The target was stage 0 sporulation protein F, a two-component response regulator from Bacillaceae. Its site comprised a helical face and neighboring loops, and was engaged by two helices of a 79-residue minibinder. All structures and binding effects reported here were computed, not measured.

Target sequence: MNKGEIYVVDDEAGIRLLLSEIIGQEGFELKTFERPDIALNEALDNPPKLIFLDYLMESIRGDQFIKQLKEAHVDVPVVLMSGMASQELKETLNELDICHILEKPFSVSDVKRIINGVIGVNESGV

Starting binder sequence: PLSEEEKEEAIRELKELLDKAQENFQFFMELLERYLKEAEQGENSEEGLIKIRIQINLAQFWHYRYKQKMIDTIRKLLQ

Folding the sequences together gives this model.
Amino acid sequence: MNKGEIYVVDDEAGIRLLLSEIIGQEGFELKTFERPDIALNEALDNPPKLIFLDYLMESIRGDQFIKQLKEAHVDVPVVLMSGMASQELKETLNELDICHILEKPFSVSDVKRIINGVIGVNESGV
Amino acid sequence: PLSEEEKEEAIRELKELLDKAQENFQFFMELLERYLKEAEQGENSEEGLIKIRIQINLAQFWHYRYKQKMIDTIRKLLQ
């Protein structure tokens, strides 16, 4: 019995480890990926409750990742992580209806707030 | 030249950056303490030391990123 699984897709080991610690403190199972193509295939087969996704990765950009989820009708909220929050990024993302943008460096409170806002509301009902 | 409203906004941005940097530092120190305990207790002592090294590298990188963001905000105030 678990609260569900959250994916973290980032090619930096420090980010994967940091988010693993934060997400684990919230009681969720975690799967980390350094390659977005592998993470996408896993999400299509076993949709998680939430995906934290680095925007700039070599094989698949974050906007393409989200487009492929939508094309497959996989309705999973995505948090895009970016080192640069720019107008260009916001304009590109308006078409994709993404849940949140998480600017790097981010705080522990930012991550916990996003998780609770997207997932954790259902658990407070009892 | 910045308006009074723009100056107030830039000062709020600096305060937010300082608060976030302090929160991350405290969490980072807690992680390092846990990893050090894991390295002392277990058959996985090498894994704990690797986690410490990884987190120190991230903390150093994020320190520079917070500093750079603060410098950029200060430049807005000095225009």

Each candidate was made from the baseline, the best design up to that point. Target residues are labeled as such, and all others belong to the binder.

## Candidate 1

K20A, F61K and R65Q were combined. K20 had contacted target S107 and D110, F61 had no steady partner, and R65 had reached target P105 and the G83 backbone. Next to the baseline, the variant was predicted to bind better, and all three mutations were carried forward. A20 only grazed target S107, Q65 retained target P105, and K61 formed a salt bridge with target E12. That charge pair may have helped, although it was not tested alone.

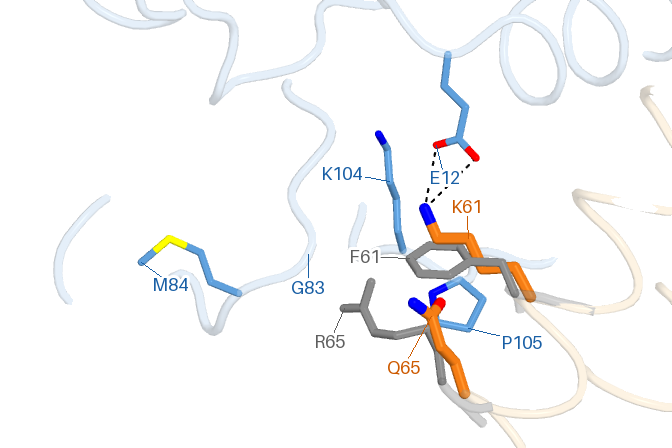
R65Q and F61K near target E12, G83 and P105, with old side chains in gray, new ones in orange and target residues in blue. Dashes in these pictures mark polar contacts in a single prediction; the text follows the consensus of the predictions, so the two can differ.

## Candidate 2

L31Y replaced a helix 1 leucine lying against target E21. In the model, it severely impaired binding. No reliable pose emerged, so the cause was uncertain, but the ring may have been too bulky.

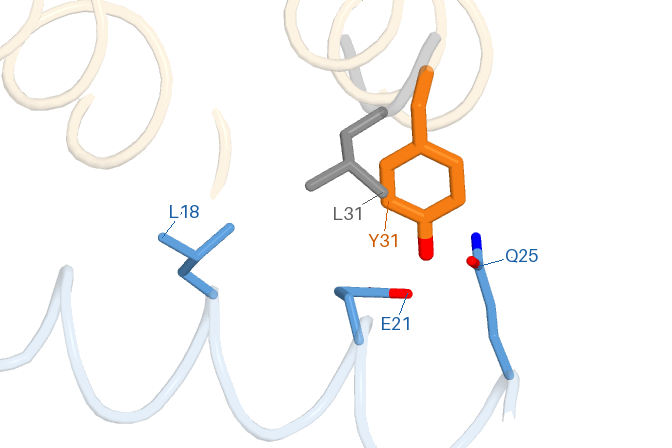
L31Y overlaid on the baseline pose near target L18, E21 and Q25.

## Candidate 3

A20K restored lysine where alanine had grazed target S107. For predicted binding, it was about neutral and was not kept. K20 regained its salt bridge to target D110, suggesting that this pair added little.

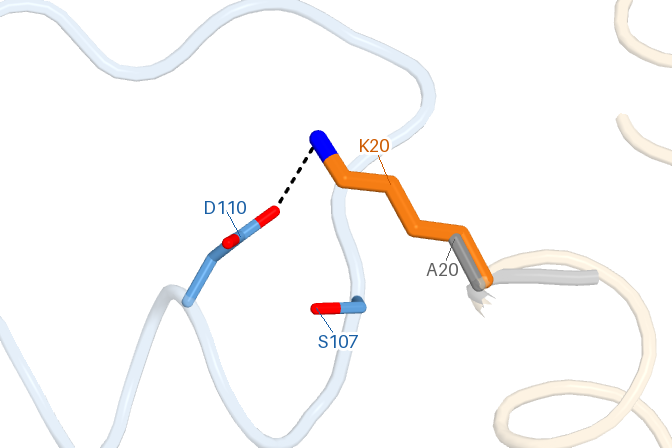
A20K beside target S107 and D110.

## Candidate 4

F27Y added a hydroxyl to a ring nestled among target L18, E21, I22, Q25 and V108. The variant was expected to bind about as well as the baseline, which stood. Y27 kept that packing and hydrogen-bonded to target Q25 and the I22 backbone, perhaps just repaying the cost of removing water from the hydroxyl.

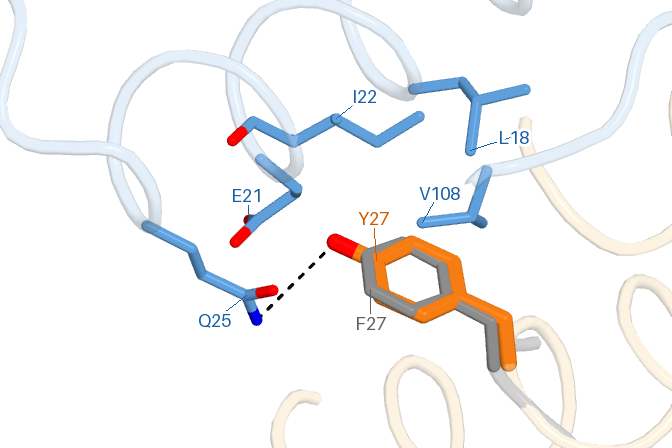
F27Y among target L18, E21, I22, Q25 and V108.

## Candidate 5

E23R was paired with K61F. E23 had packed against target V108 and hydrogen-bonded to the S109 side chain and backbone, while K61 had paired with target E12. Modeled binding fell sharply. Neither new residue held a steady contact, so the loss of either polar anchor could have been responsible.

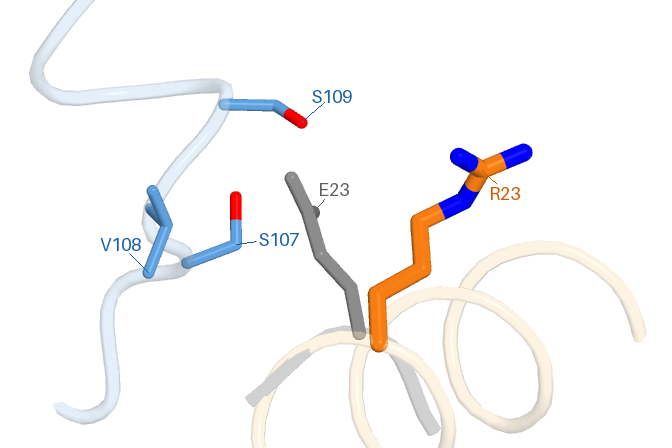
E23R near target S107, V108 and S109.

## Candidate 6

F27T, L58Y and Y66I changed the residues covering target L18 through Q25, target G14, I15 and L18, and target P105, respectively. The set was detrimental to predicted binding. T27 reached only target V108, Y58 traded target L18 for E12, and I66 stayed on target P105. W62 also lost target I15 and L18, so poorer coverage of the nonpolar patch was a plausible cause.

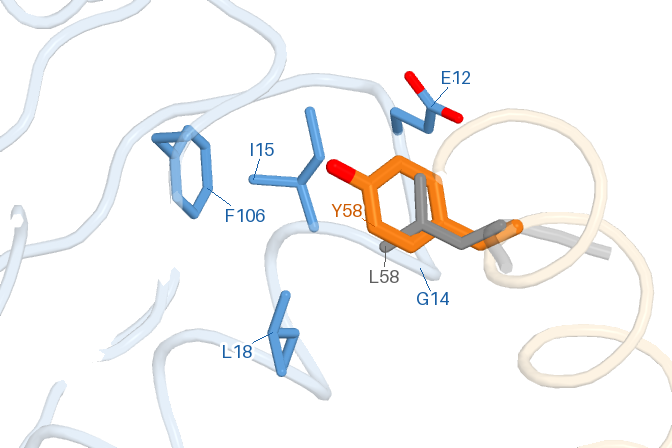
L58Y near target E12, G14, I15 and L18.

## Candidate 7

W62S replaced a helix 2 tryptophan spanning target I15, L18, P105 and F106. The variant was predicted to bind far worse than the baseline. Serine made no lasting contact and presumably left a hollow between the target's helix and loop.

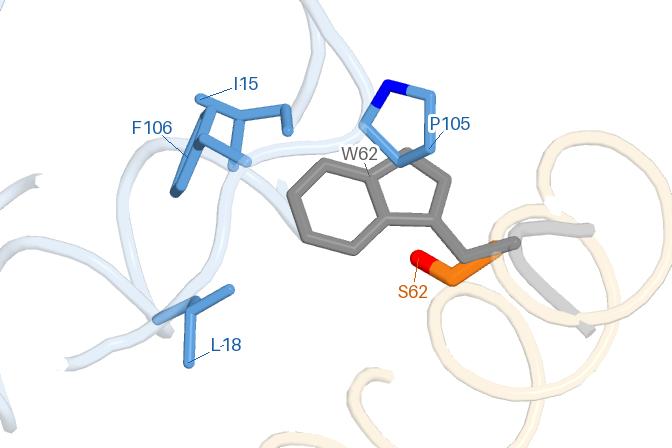
W62S facing target I15, L18, P105 and F106.

## Candidate 8

E23T, K51V and Y66H altered residues touching target V108 and S109, target L17, and target P105, respectively. Together they appeared to weaken modeled binding greatly. The binder could not be placed with confidence, and the individual effects remained unresolved.

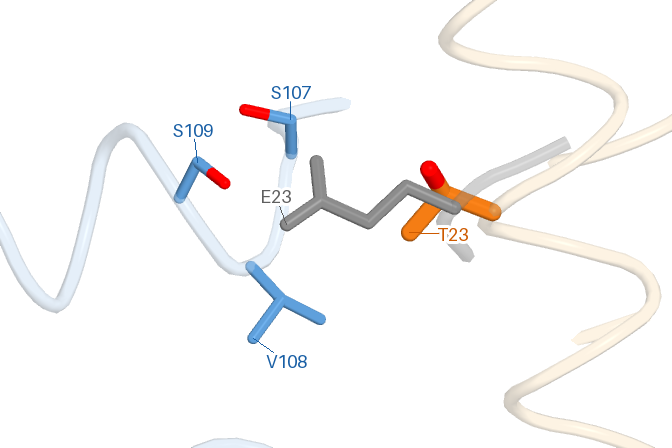
E23T overlaid on the baseline pose near target S107, V108 and S109.

## Candidate 9

N24Y, I54V and K69Y were combined. N24 had hydrogen-bonded to the backbone of target F106 and V108, I54 had covered target A13 and L17, and K69 had formed a salt bridge with target E103. For predicted binding, the set was strongly detrimental. V54 kept its partners, but Y24 lay against target L18 and Y69 against target M84 and P105. The lost polar bonds, and a shift of E23 toward target S107, may have contributed.

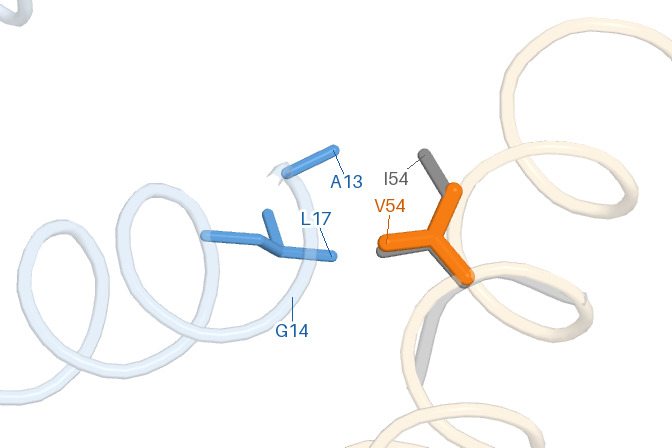
I54V beside target A13, G14 and L17.

## Candidate 10

N24S, K61R and W62S changed the backbone contact at target F106 and V108, the salt bridge to target E12, and the ring over target I15, L18, P105 and F106. Predicted binding was far below the baseline. R61 preserved the bridge, while both serines scarcely reached the target. Given candidate 7, W62S alone could have accounted for the decline.

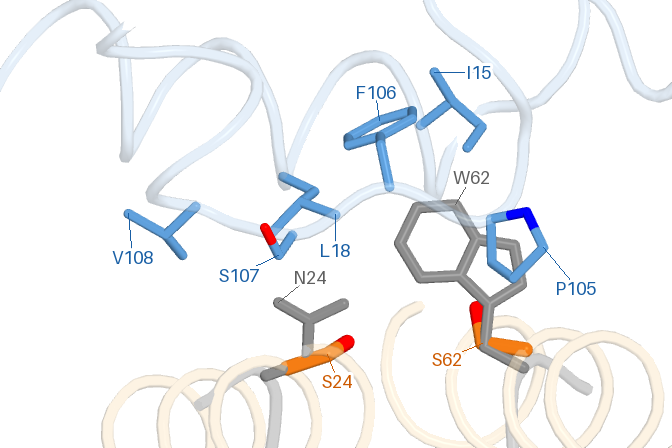
W62S and N24S near target I15, L18, P105, F106 and V108.

## Candidate 11

R34N, I54F and L58M replaced the salt bridge partner of target E21 and the side chains covering target A13, G14, I15, L17 and L18. In the model, they markedly impaired binding. N34 lost contact, F54 left target L17, and M58 left target L18. Y35 and Q55 also lost hydrogen bonds, suggesting a broadly disturbed fit along the target helix.

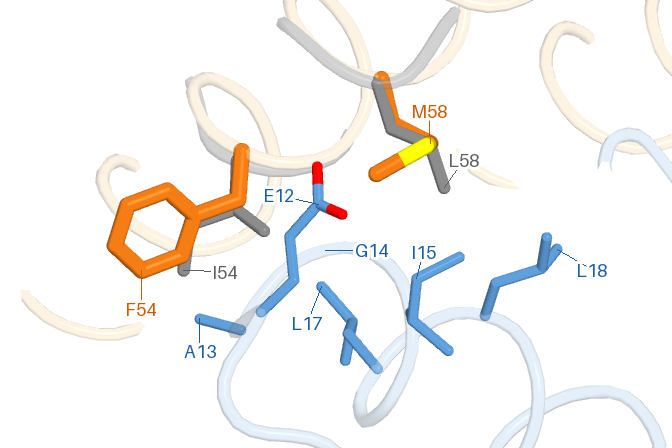
L58M and I54F near target A13, G14, I15, L17 and L18.

## Candidate 12

A20V and N24L replaced the alanine near target S107 and the asparagine bonded to the target F106 and V108 backbone. The pair was roughly neutral for predicted binding and was not adopted. V20 rested on target S107, L24 brushed target L18, F106 and V108, and W62 gained target K104. Added nonpolar contact may have offset the missing hydrogen bonds.

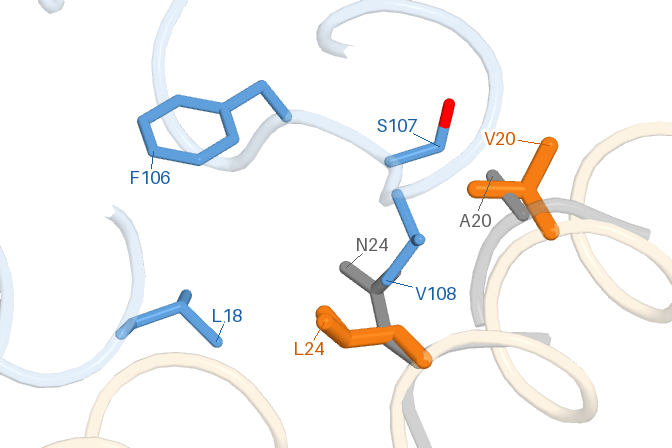
N24L and A20V near target L18, F106, S107 and V108.

## Candidate 13

G48N and Y66F changed a helix 2 glycine with no steady partner and the tyrosine on target P105. The variant was expected to bind better than the baseline, and replaced it. N48 made no stable contact and F66 stayed on target P105, so the contacts did not explain the gain. A steadier helix without glycine, or a less polar ring, could have contributed.

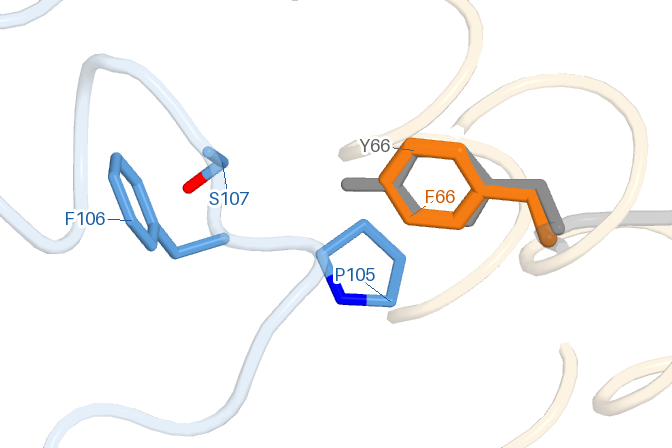
Y66F near target P105, F106 and S107.

## Candidate 14

Y35I replaced a tyrosine that lay against target L17 and hydrogen-bonded to target E21. Modeled binding dropped steeply. I35 engaged neither residue, probably because it lacked both the reach and the hydroxyl.

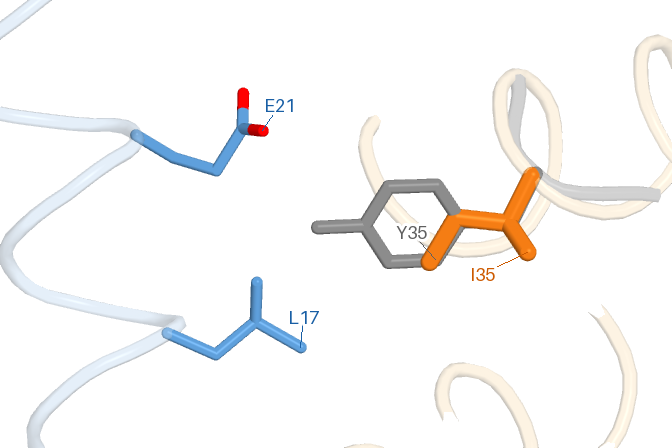
Y35I near target L17 and E21.

## Candidate 15

N24Q and K69I altered the backbone bonds to target F106 and V108 and the lysine contacting target E103 and P105. The pair was detrimental to predicted binding. Q24 bonded only to target V108, and I69 just skimmed target P105. Because candidate 12 had tolerated losing N24, the missing salt bridge was a plausible cause, though not an isolated one.

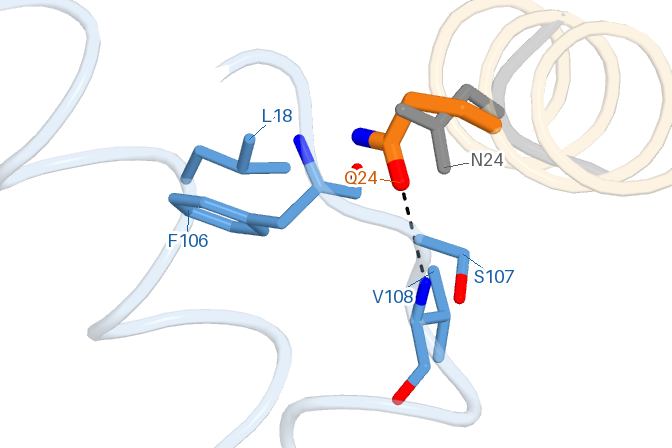
N24Q near target F106, S107 and V108.

## Candidate 16

E23Q and Y35H changed the hydrogen-bonding partners of target S109 and E21. The variant was predicted to bind far worse than the baseline and yielded no dependable pose. Glutamine lacked the charge of glutamate and histidine the reach of tyrosine, and either difference might have mattered.

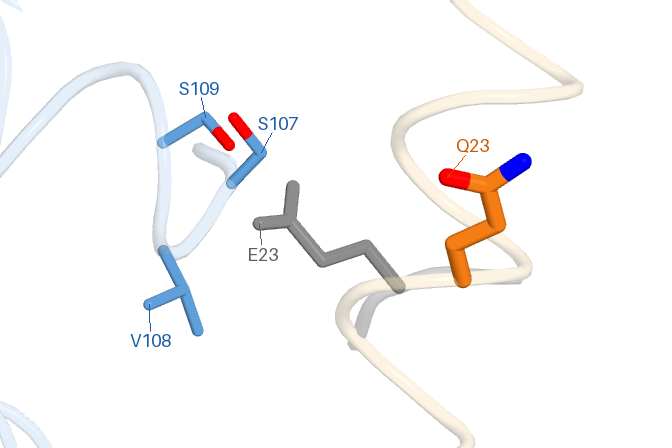
E23Q overlaid on the baseline pose near target S107, V108 and S109.

## Candidate 17

Y35H, Q55I and F66L were combined. Y35 had engaged target L17 and E21, Q55 target L17 and the G14 backbone, and F66 target P105. In the model, the set impaired binding. I55 and L66 kept their packing, although the bond to target G14 disappeared. H35 hardly reached target E21, consistent with a need for tyrosine there.

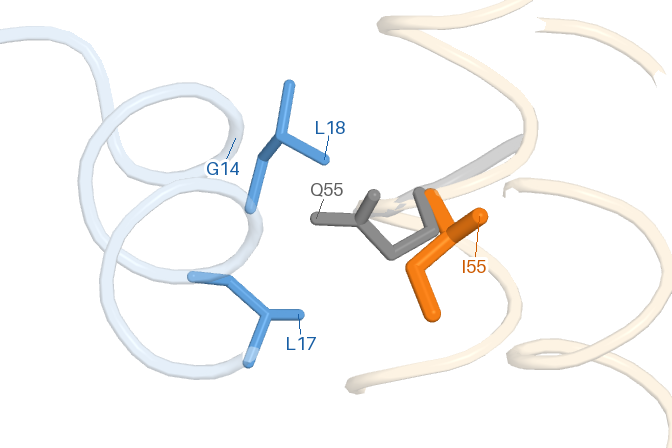
Q55I near target G14, L17 and L18.

## Candidate 18

Q55M replaced the glutamine that lay on target L17 and bonded to the target G14 backbone. It was beneficial for predicted binding and entered the baseline. M55 gave up the hydrogen bond but covered both target L17 and L18. Its flexible, nonpolar chain probably suited these leucines better than an amide did.

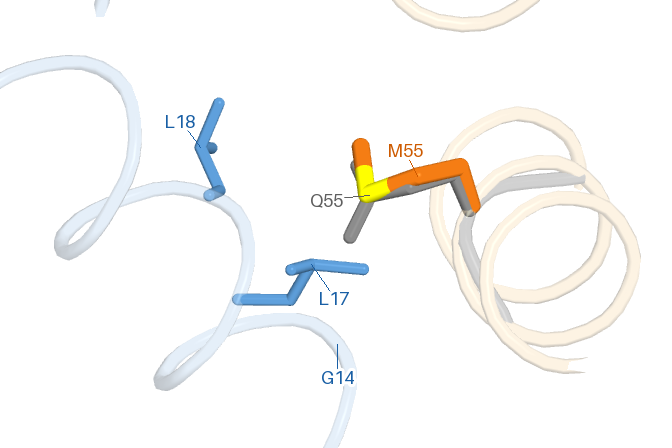
Q55M beside target G14, L17 and L18.

## Candidate 19

F66M replaced the ring resting on target P105. The variant was expected to bind about as well as the baseline, and F66 was retained. M66 kept the contact, suggesting that this proline did not require an aromatic partner.

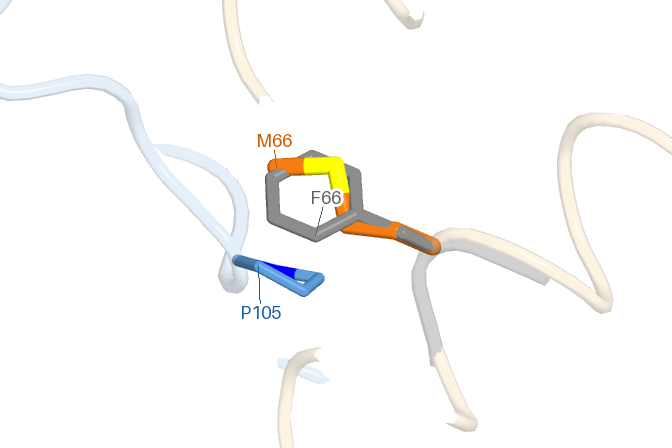
F66M beside target P105.

## Final design and target preferences

Candidate 18 was the best design, carrying K20A, G48N, Q55M, F61K, R65Q and Y66F. It had a confidently modeled interface and was predicted to bind far better than the starting binder.

Final binder sequence: PLSEEEKEEAIRELKELLDAAQENFQFFMELLERYLKEAEQGENSEENLIKIRIMINLAQKWHYQFKQKMIDTIRKLLQ

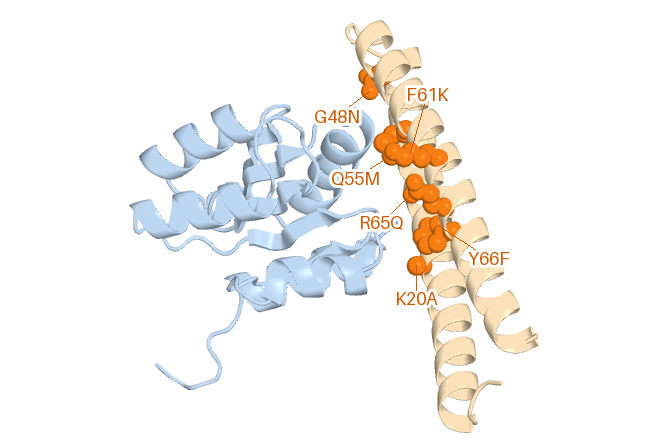
The final complex, with the target in pale blue, the binder in pale orange and side chains differing from the start as orange spheres.

The predictions favored close nonpolar coverage of target I15, L17, L18, P105 and F106. Single mutations supported tryptophan at binder position 62, methionine at 55, leucine at 31, and a tyrosine at 35 that also bonded to target E21. Position 27 accepted phenylalanine or tyrosine, and 66 phenylalanine or methionine.

Around this core, the favored designs kept I54 and L58 on the target helix, E23 on target S109, and salt bridges from R34, K61 and K69 to target E21, E12 and E103. Evidence for these came only from combined mutations. Position 20 was permissive, whereas 24 tolerated leucine in one pairing but was otherwise best left as asparagine. The predictions argued against shrinking W62 or Y35, enlarging L31 to tyrosine, or stripping several polar anchors at once.